A minibinder for the RuBisCO chaperone RbcX

The target is the RuBisCO chaperone RbcX from Cyanobacteriota.

Target sequence: MDLKRVAKDAAKTLSSYMTYQALRVVMEQLSETDPPQSLWLHGFSSKISVQDGEAFIRALLQEKQDLAFRIMTVRQHLAEEVADYLPEMVRAAIQQSNMEHRRQHLERITQLTVSEPPSSSEQPTDSES

Starting binder sequence: MKSKEEIRKEVEEIVKKMEKSAGKYPEFYRLAKAFLKVVELSEDKGVREESLREVKKLYKAIQ

Predicted complex (target, then binder):
């Protein structure tokens, strides 16, 4: 039995639970402020397995980037809230994965901007809140 | 299907047993405590039940 693999698998499960808990928090917030979008997100989460939190985030980014970023922010806060109990590898993995998702998304939209000028021109450069 | 409090108590008991091995397997003990926190925070019974299974796997692995 490989004890390091057992711990690594459990850590991956914890990371997916942080993502799932973040999804529920965002759905609850939306049920108060934007019930149709909360319902959409609930339906989307039924089609995509949340047991693999990274695949879920990746799929959501393609459909609703603002919701995906919101979930990533919340899961990082949840991981920090339990940091005293989390192995460092889980906390670091969530942070690294969030950074990698942001990098890949920026790369993708930069390619779209170059190859397909936006009808919605310039948004954005530096967003606003 | 077990209630949230029944699952929490069962996970907590396993975590207490794992404390005796925390010096030798600190990452297993920390993982088990993290799953206990997940059970306390989660409103989804499936997540709570899976957390109990994960804690049992962790404990079994270090016996």
């Amino acid at each position: 039995m490989d004890l390091k693999r057992v711990a690594k698998d459990a850590a991956k499960t914890l990371s997916s639970y942080m993502t799932y808990q973040a999804l529920r928090v965002v759905m609850e917030q939306l049920s108060e402020t934007d019930p149709p979008q909360s319902l959409w997100l609930h339906g989307f989460s039924s089609k995509i397995s949340v047991q693999d939190g990274e695949a879920f985030i990746r799929a959501l980014l393609q459909e609703k980037q603002d919701l995906a970023f919101r979930i990533m922010t919340v899961r990082q806060h949840l991981a920090e809230e339990v940091a005293d109990y989390l192995p460092e590898m889980v906390r670091a993995a969530i942070q690294q994965s969030n950074m990698e998702h942001r990098r890949q998304h920026l790369e993708r939209i930069t390619q779209l901007t170059v190859s397909e000028p936006p009808s919605s021109s310039e948004q954005p450069t530096d967003s606003e809140s | 299907m077990k209630s949230k409090e029944e699952i929490r108590k069962e996970v907590e008991e396993i975590v207490k047993k794992m404390e005796k091995s925390a010096g030798k397997y600190p990452e297993f003990y920390r993982l088990a405590k993290a799953f206990l926190k997940v059970v306390e925070l989660s409103e989804d019974k499936g997540v709570r039940e899976e957390s109990l299974r994960e804690v049992k796997k962790l404990y079994k692995a270090i016996q």

All structures and binding outcomes here are computed predictions, not measurements.

The first trial, K33N, replaces a lysine in binder helix 2 that rests against target Y85. For this binder, the mutation is predicted to be binding-neutral, and the starting design remains the current lead. The asparagine makes no lasting contact, which suggests that the lysine's contact contributes little.

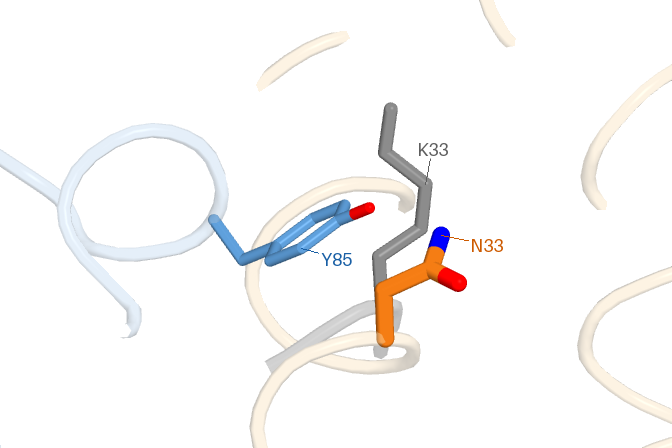
K33N beside target Y85, with the old side chain in gray, the new in orange and the target residue in blue. Throughout, dashed lines are the polar contacts of just the one model drawn; some don't hold up in repeat predictions, and the text doesn't count them.

L31T alters a helix 2 leucine that packs against target A7, A10, A11 and P87. With it applied, predicted binding is greatly reduced. The binder can no longer be placed reliably on the target, probably because the shorter, more polar threonine cannot cover this nonpolar patch.

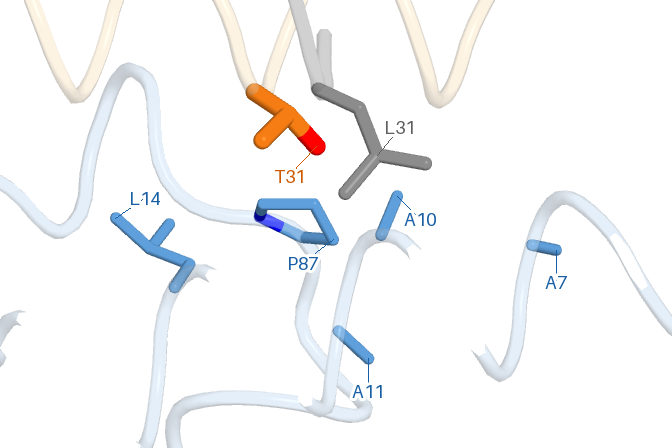
L31T with target A7, A10, A11, L14 and P87.

A61E changes a helix 3 alanine lying against target V6. It makes for a worse binder in the prediction, and the binding arrangement becomes uncertain. A charged group is plausibly unwelcome beside the hydrophobic valine.

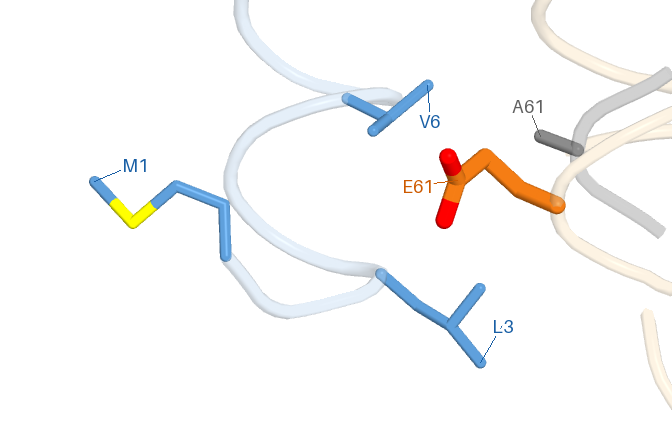
A61E with target M1, L3 and V6.

K37R+V47W replaces a helix 2 lysine that grazes target V82 and a helix 3 valine that contacts target Y17 and Y20. The pair is predicted to make the design bind far better, and it enters the current lead. R37 lies against target Y85, while W47 spreads over target S16, Y17, Y20 and Q51. Binder S42 also gains contact with target Y17, and binder E54 hydrogen-bonds to target T13. The broad indole ring likely suits this tyrosine-rich surface, though the trial does not separate the two mutations.

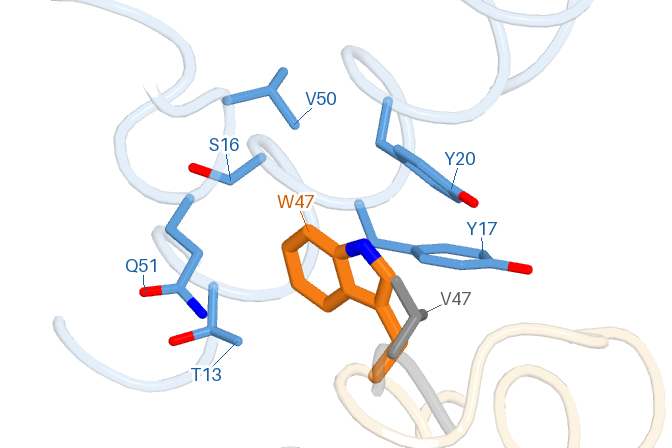
V47W with target S16, Y17, Y20, Q51 and their neighbors.

E54P replaces the helix 3 glutamate that packs against and hydrogen-bonds to target T13. Predicted affinity stays about as it is, and the current lead is kept. Proline only brushes that threonine, and binder Y25 loses contact with target L3. The hydrogen bond seems dispensable, and proline's usual disruption of helices shows no clear cost here.

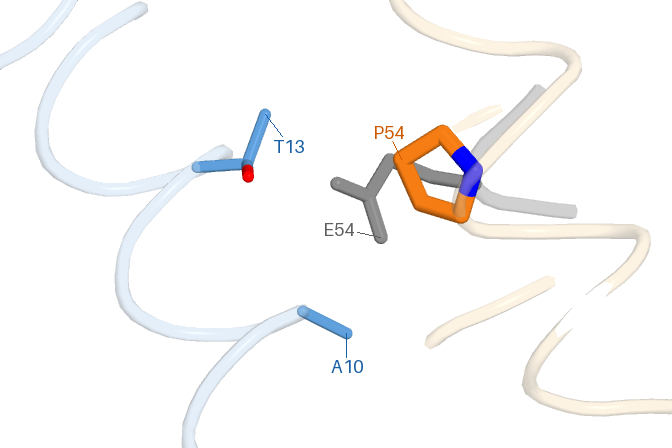
E54P with target A10 and T13.

F35L+W47T changes a helix 2 phenylalanine on target A10, T13 and L14, along with the tryptophan covering target S16, Y17, Y20 and Q51. The pair is predicted to hinder binding severely. L35 loses target A10, and T47 only skims target Y17. A new salt bridge from binder K57 to target D9 does not rescue the design. Lost aromatic surface is the likely cause, at either position or both.

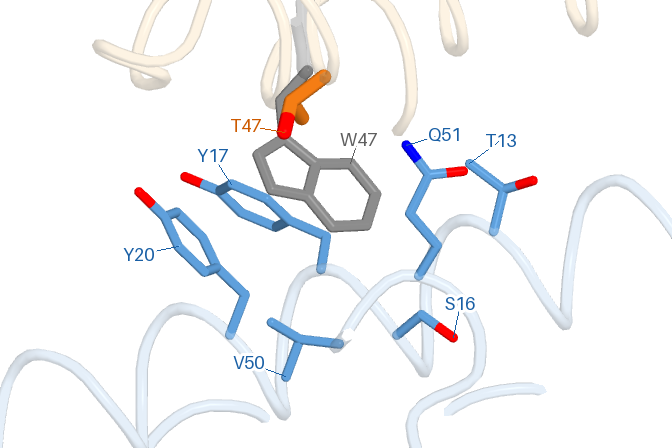
W47T with target S16, Y17, Y20, Q51 and their neighbors.

W47S changes only the tryptophan on that same patch. With it applied, modelled binding is sharply reduced. Serine keeps just target Y17, and binder S42 loses its contact with that tyrosine. The tryptophan therefore appears important in itself, presumably because a small side chain cannot reach across the patch.

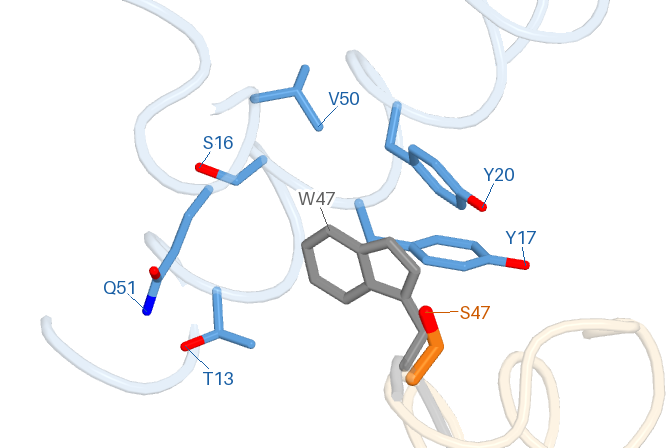
W47S with target S16, Y17, Y20, Q51 and their neighbors.

V38Y replaces a helix 2 valine that sits against target Y17. It makes for a worse predicted binder. The tyrosine touches target L14, Y17, M18 and L86, so wider contact is no guarantee of a gain. Its ring may crowd the site, or its hydroxyl may be buried without a partner.

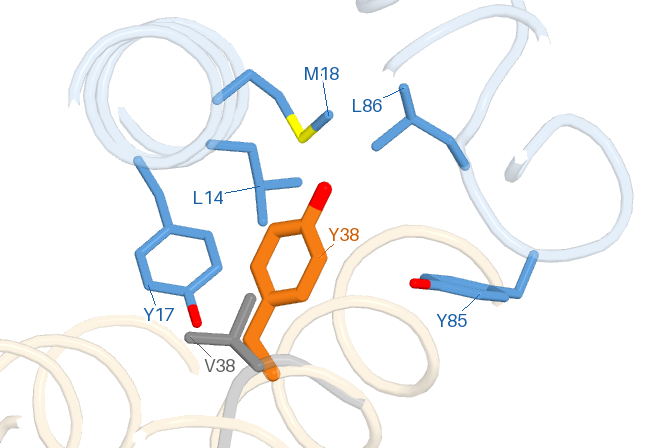
V38Y with target L14, Y17, M18, Y85 and L86.

L31Y+A61L enlarges both the leucine on target A7, A10, A11 and P87 and the alanine on target V6. The design is predicted to bind far worse. Y31 gives up target A7 and reaches target L14 and V90, while L61 adds target L3. Meanwhile, binder F28 loses target V6 and A7, and binder Y25 loses target L3. The added bulk may lever these neighbors away, but neither mutation can be singled out.

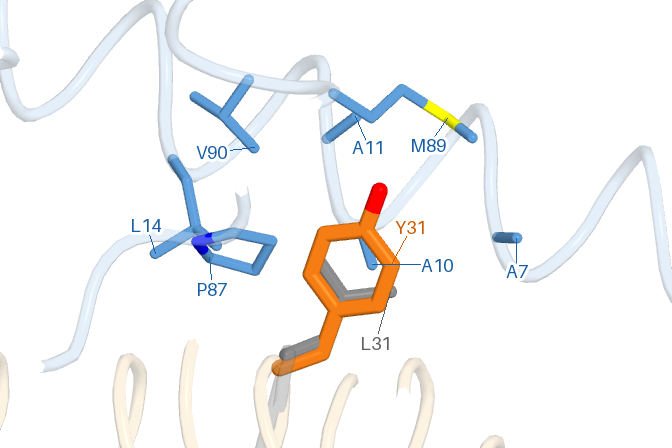
L31Y with target A7, A10, A11, L14, P87, M89 and V90.

S51F replaces a helix 3 serine that has no consistent contact with the target. It improves predicted affinity and joins the current lead. The phenylalanine settles against target T13 and Y17, and binder V38 gains target L14, although binder R30, L31 and A34 give up some packing. The ring, a helical turn from binder W47, probably fills space that the serine leaves open.

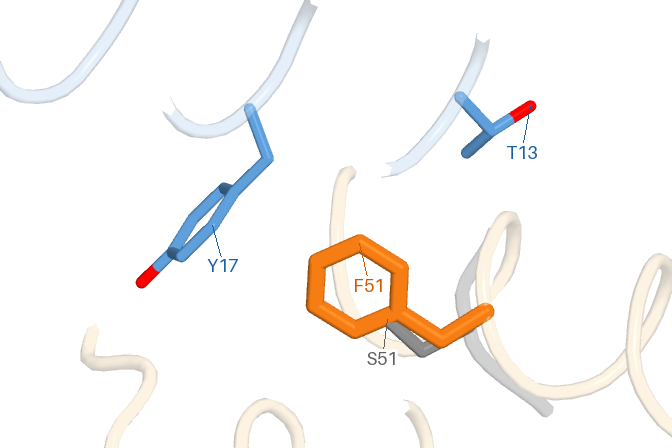
S51F with target T13 and Y17.

V38A shortens the valine that now contacts target L14 and Y17. For this binder, it is expected to hinder binding. Alanine makes only glancing contact with target L14, Y17 and Y85. Since tyrosine also fares worse here, the site seems to prefer a nonpolar side chain of intermediate size.

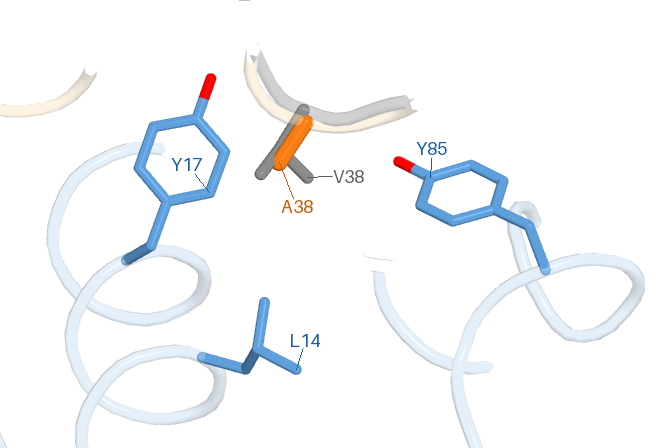
V38A with target L14, Y17 and Y85.

Y25N changes a binder loop tyrosine that leans on target L3. With it applied, predicted binding is roughly maintained, and the current lead stays. Asparagine scarcely reaches that leucine, suggesting that this contact carries little weight.

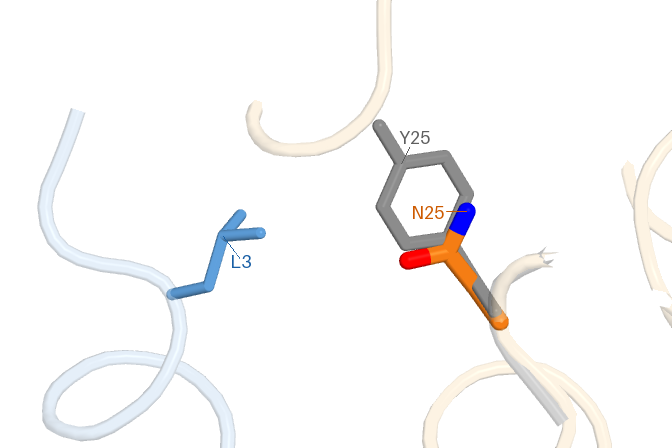
Y25N with target L3.

A34M+E54L replaces a helix 2 alanine against target P87 and the helix 3 glutamate against target T13. The pair makes for a far worse predicted binder, with no dependable placement on the target. Because binder position 54 tolerates proline, crowding by methionine is a reasonable suspicion, but the leucine cannot be ruled out.

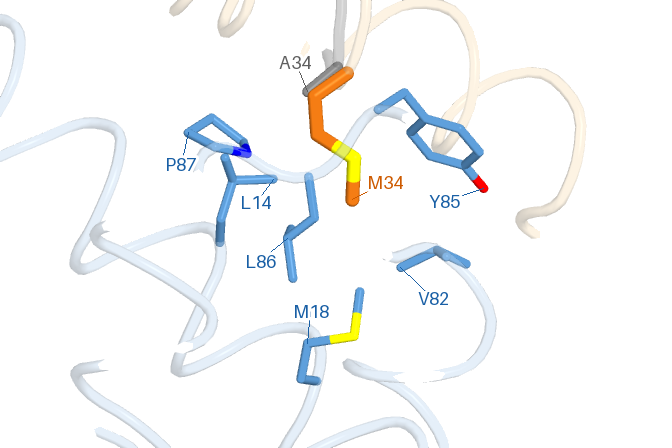
A34M with target L14, M18, V82, Y85, L86 and P87.

A34F+D44L changes the same alanine on target P87 and a binder loop aspartate that hydrogen-bonds to target Y20. The design is computed to bind much worse. F34 contacts target L14, Y85, L86 and P87, but binder V38 loses target L14 and binder L41 loses target Y85. L44 touches target Y20 without the hydrogen bond. Displaced neighbors, the missing polar bond or both could be responsible.

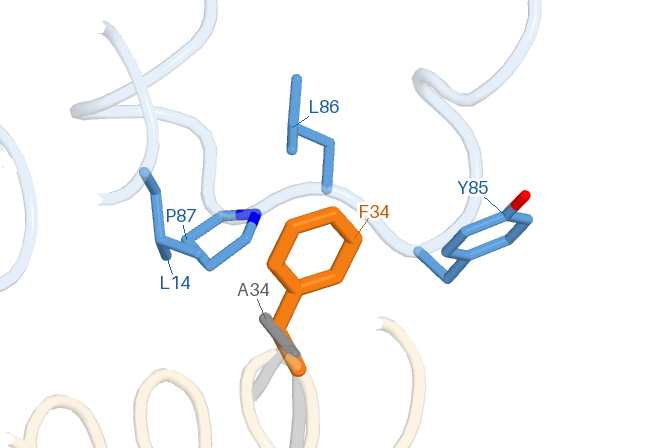
A34F with target L14, Y85, L86 and P87.

W47T, now alone, replaces the tryptophan spanning target S16, Y17, Y20 and Q51. It greatly weakens predicted affinity. Threonine retains only target Y17, and packing along binder helix 2 shifts. Even with binder F51 nearby, the broad reach of the indole appears hard to replace.

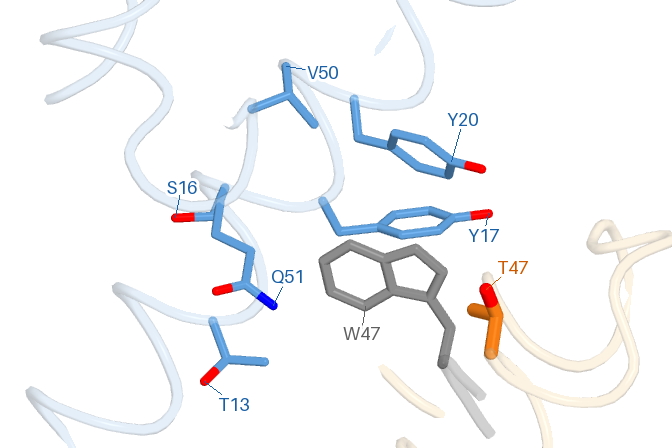
W47T with target T13, S16, Y17, Y20, V50 and Q51.

L41E replaces a helix 2 leucine that rests on target Y85. It is predicted to help binding and is carried forward. The glutamate only grazes target Y17 and Y85, but binder R37, one turn away, now forms a salt bridge with target D84. The glutamate's own contacts do not explain the gain, so it may act indirectly by orienting the arginine.

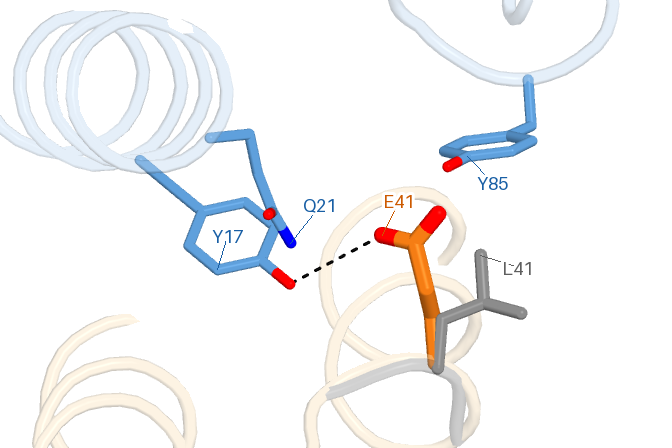
L41E with target Y17, Q21 and Y85.

The best design overall carries K37R+L41E+V47W+S51F. It is predicted to bind far better than the starting design, and its interface is modelled with confidence.

Final binder sequence: MKSKEEIRKEVEEIVKKMEKSAGKYPEFYRLAKAFLRVVEESEDKGWREEFLREVKKLYKAIQ

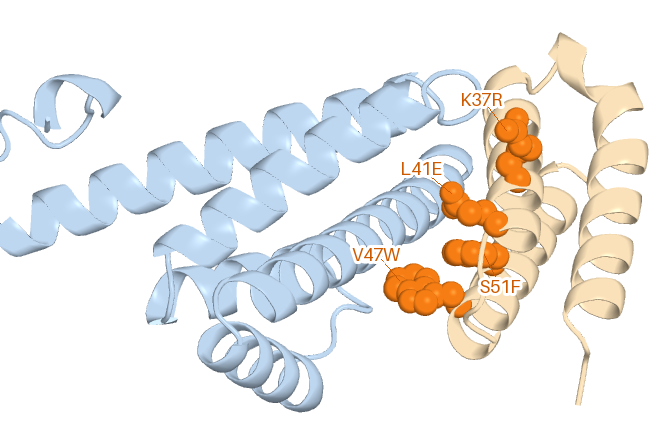
The final complex, with the target in pale blue, the binder in pale orange and the side chains that differ from the start as orange spheres.

The predictions favor a binder that covers the target helix around T13, Y17 and Y20 with aromatic side chains: tryptophan at binder position 47 above all, supported by phenylalanine at 51. Along binder helix 2 they favor closely fitting nonpolar residues, with leucine at 31 against target A7 and P87, and valine at 38 against target L14 and Y17. Binder F28 and F35 extend this packing, though neither is mutated alone. Near target D84 and Y85, the favored combination is arginine at binder position 37 with glutamate at 41. Binder positions 25, 33 and 54 each tolerate the single substitution tried.

The predictions disfavor small polar residues at binder positions 31 and 47, glutamate at 61, and either alanine or tyrosine at 38. On the weaker evidence of paired mutations, they also favor keeping the hydrogen bond from binder D44 to target Y20 and avoiding extra bulk at binder positions 31, 34 and 61, where a larger side chain may gain contacts at its neighbors' expense.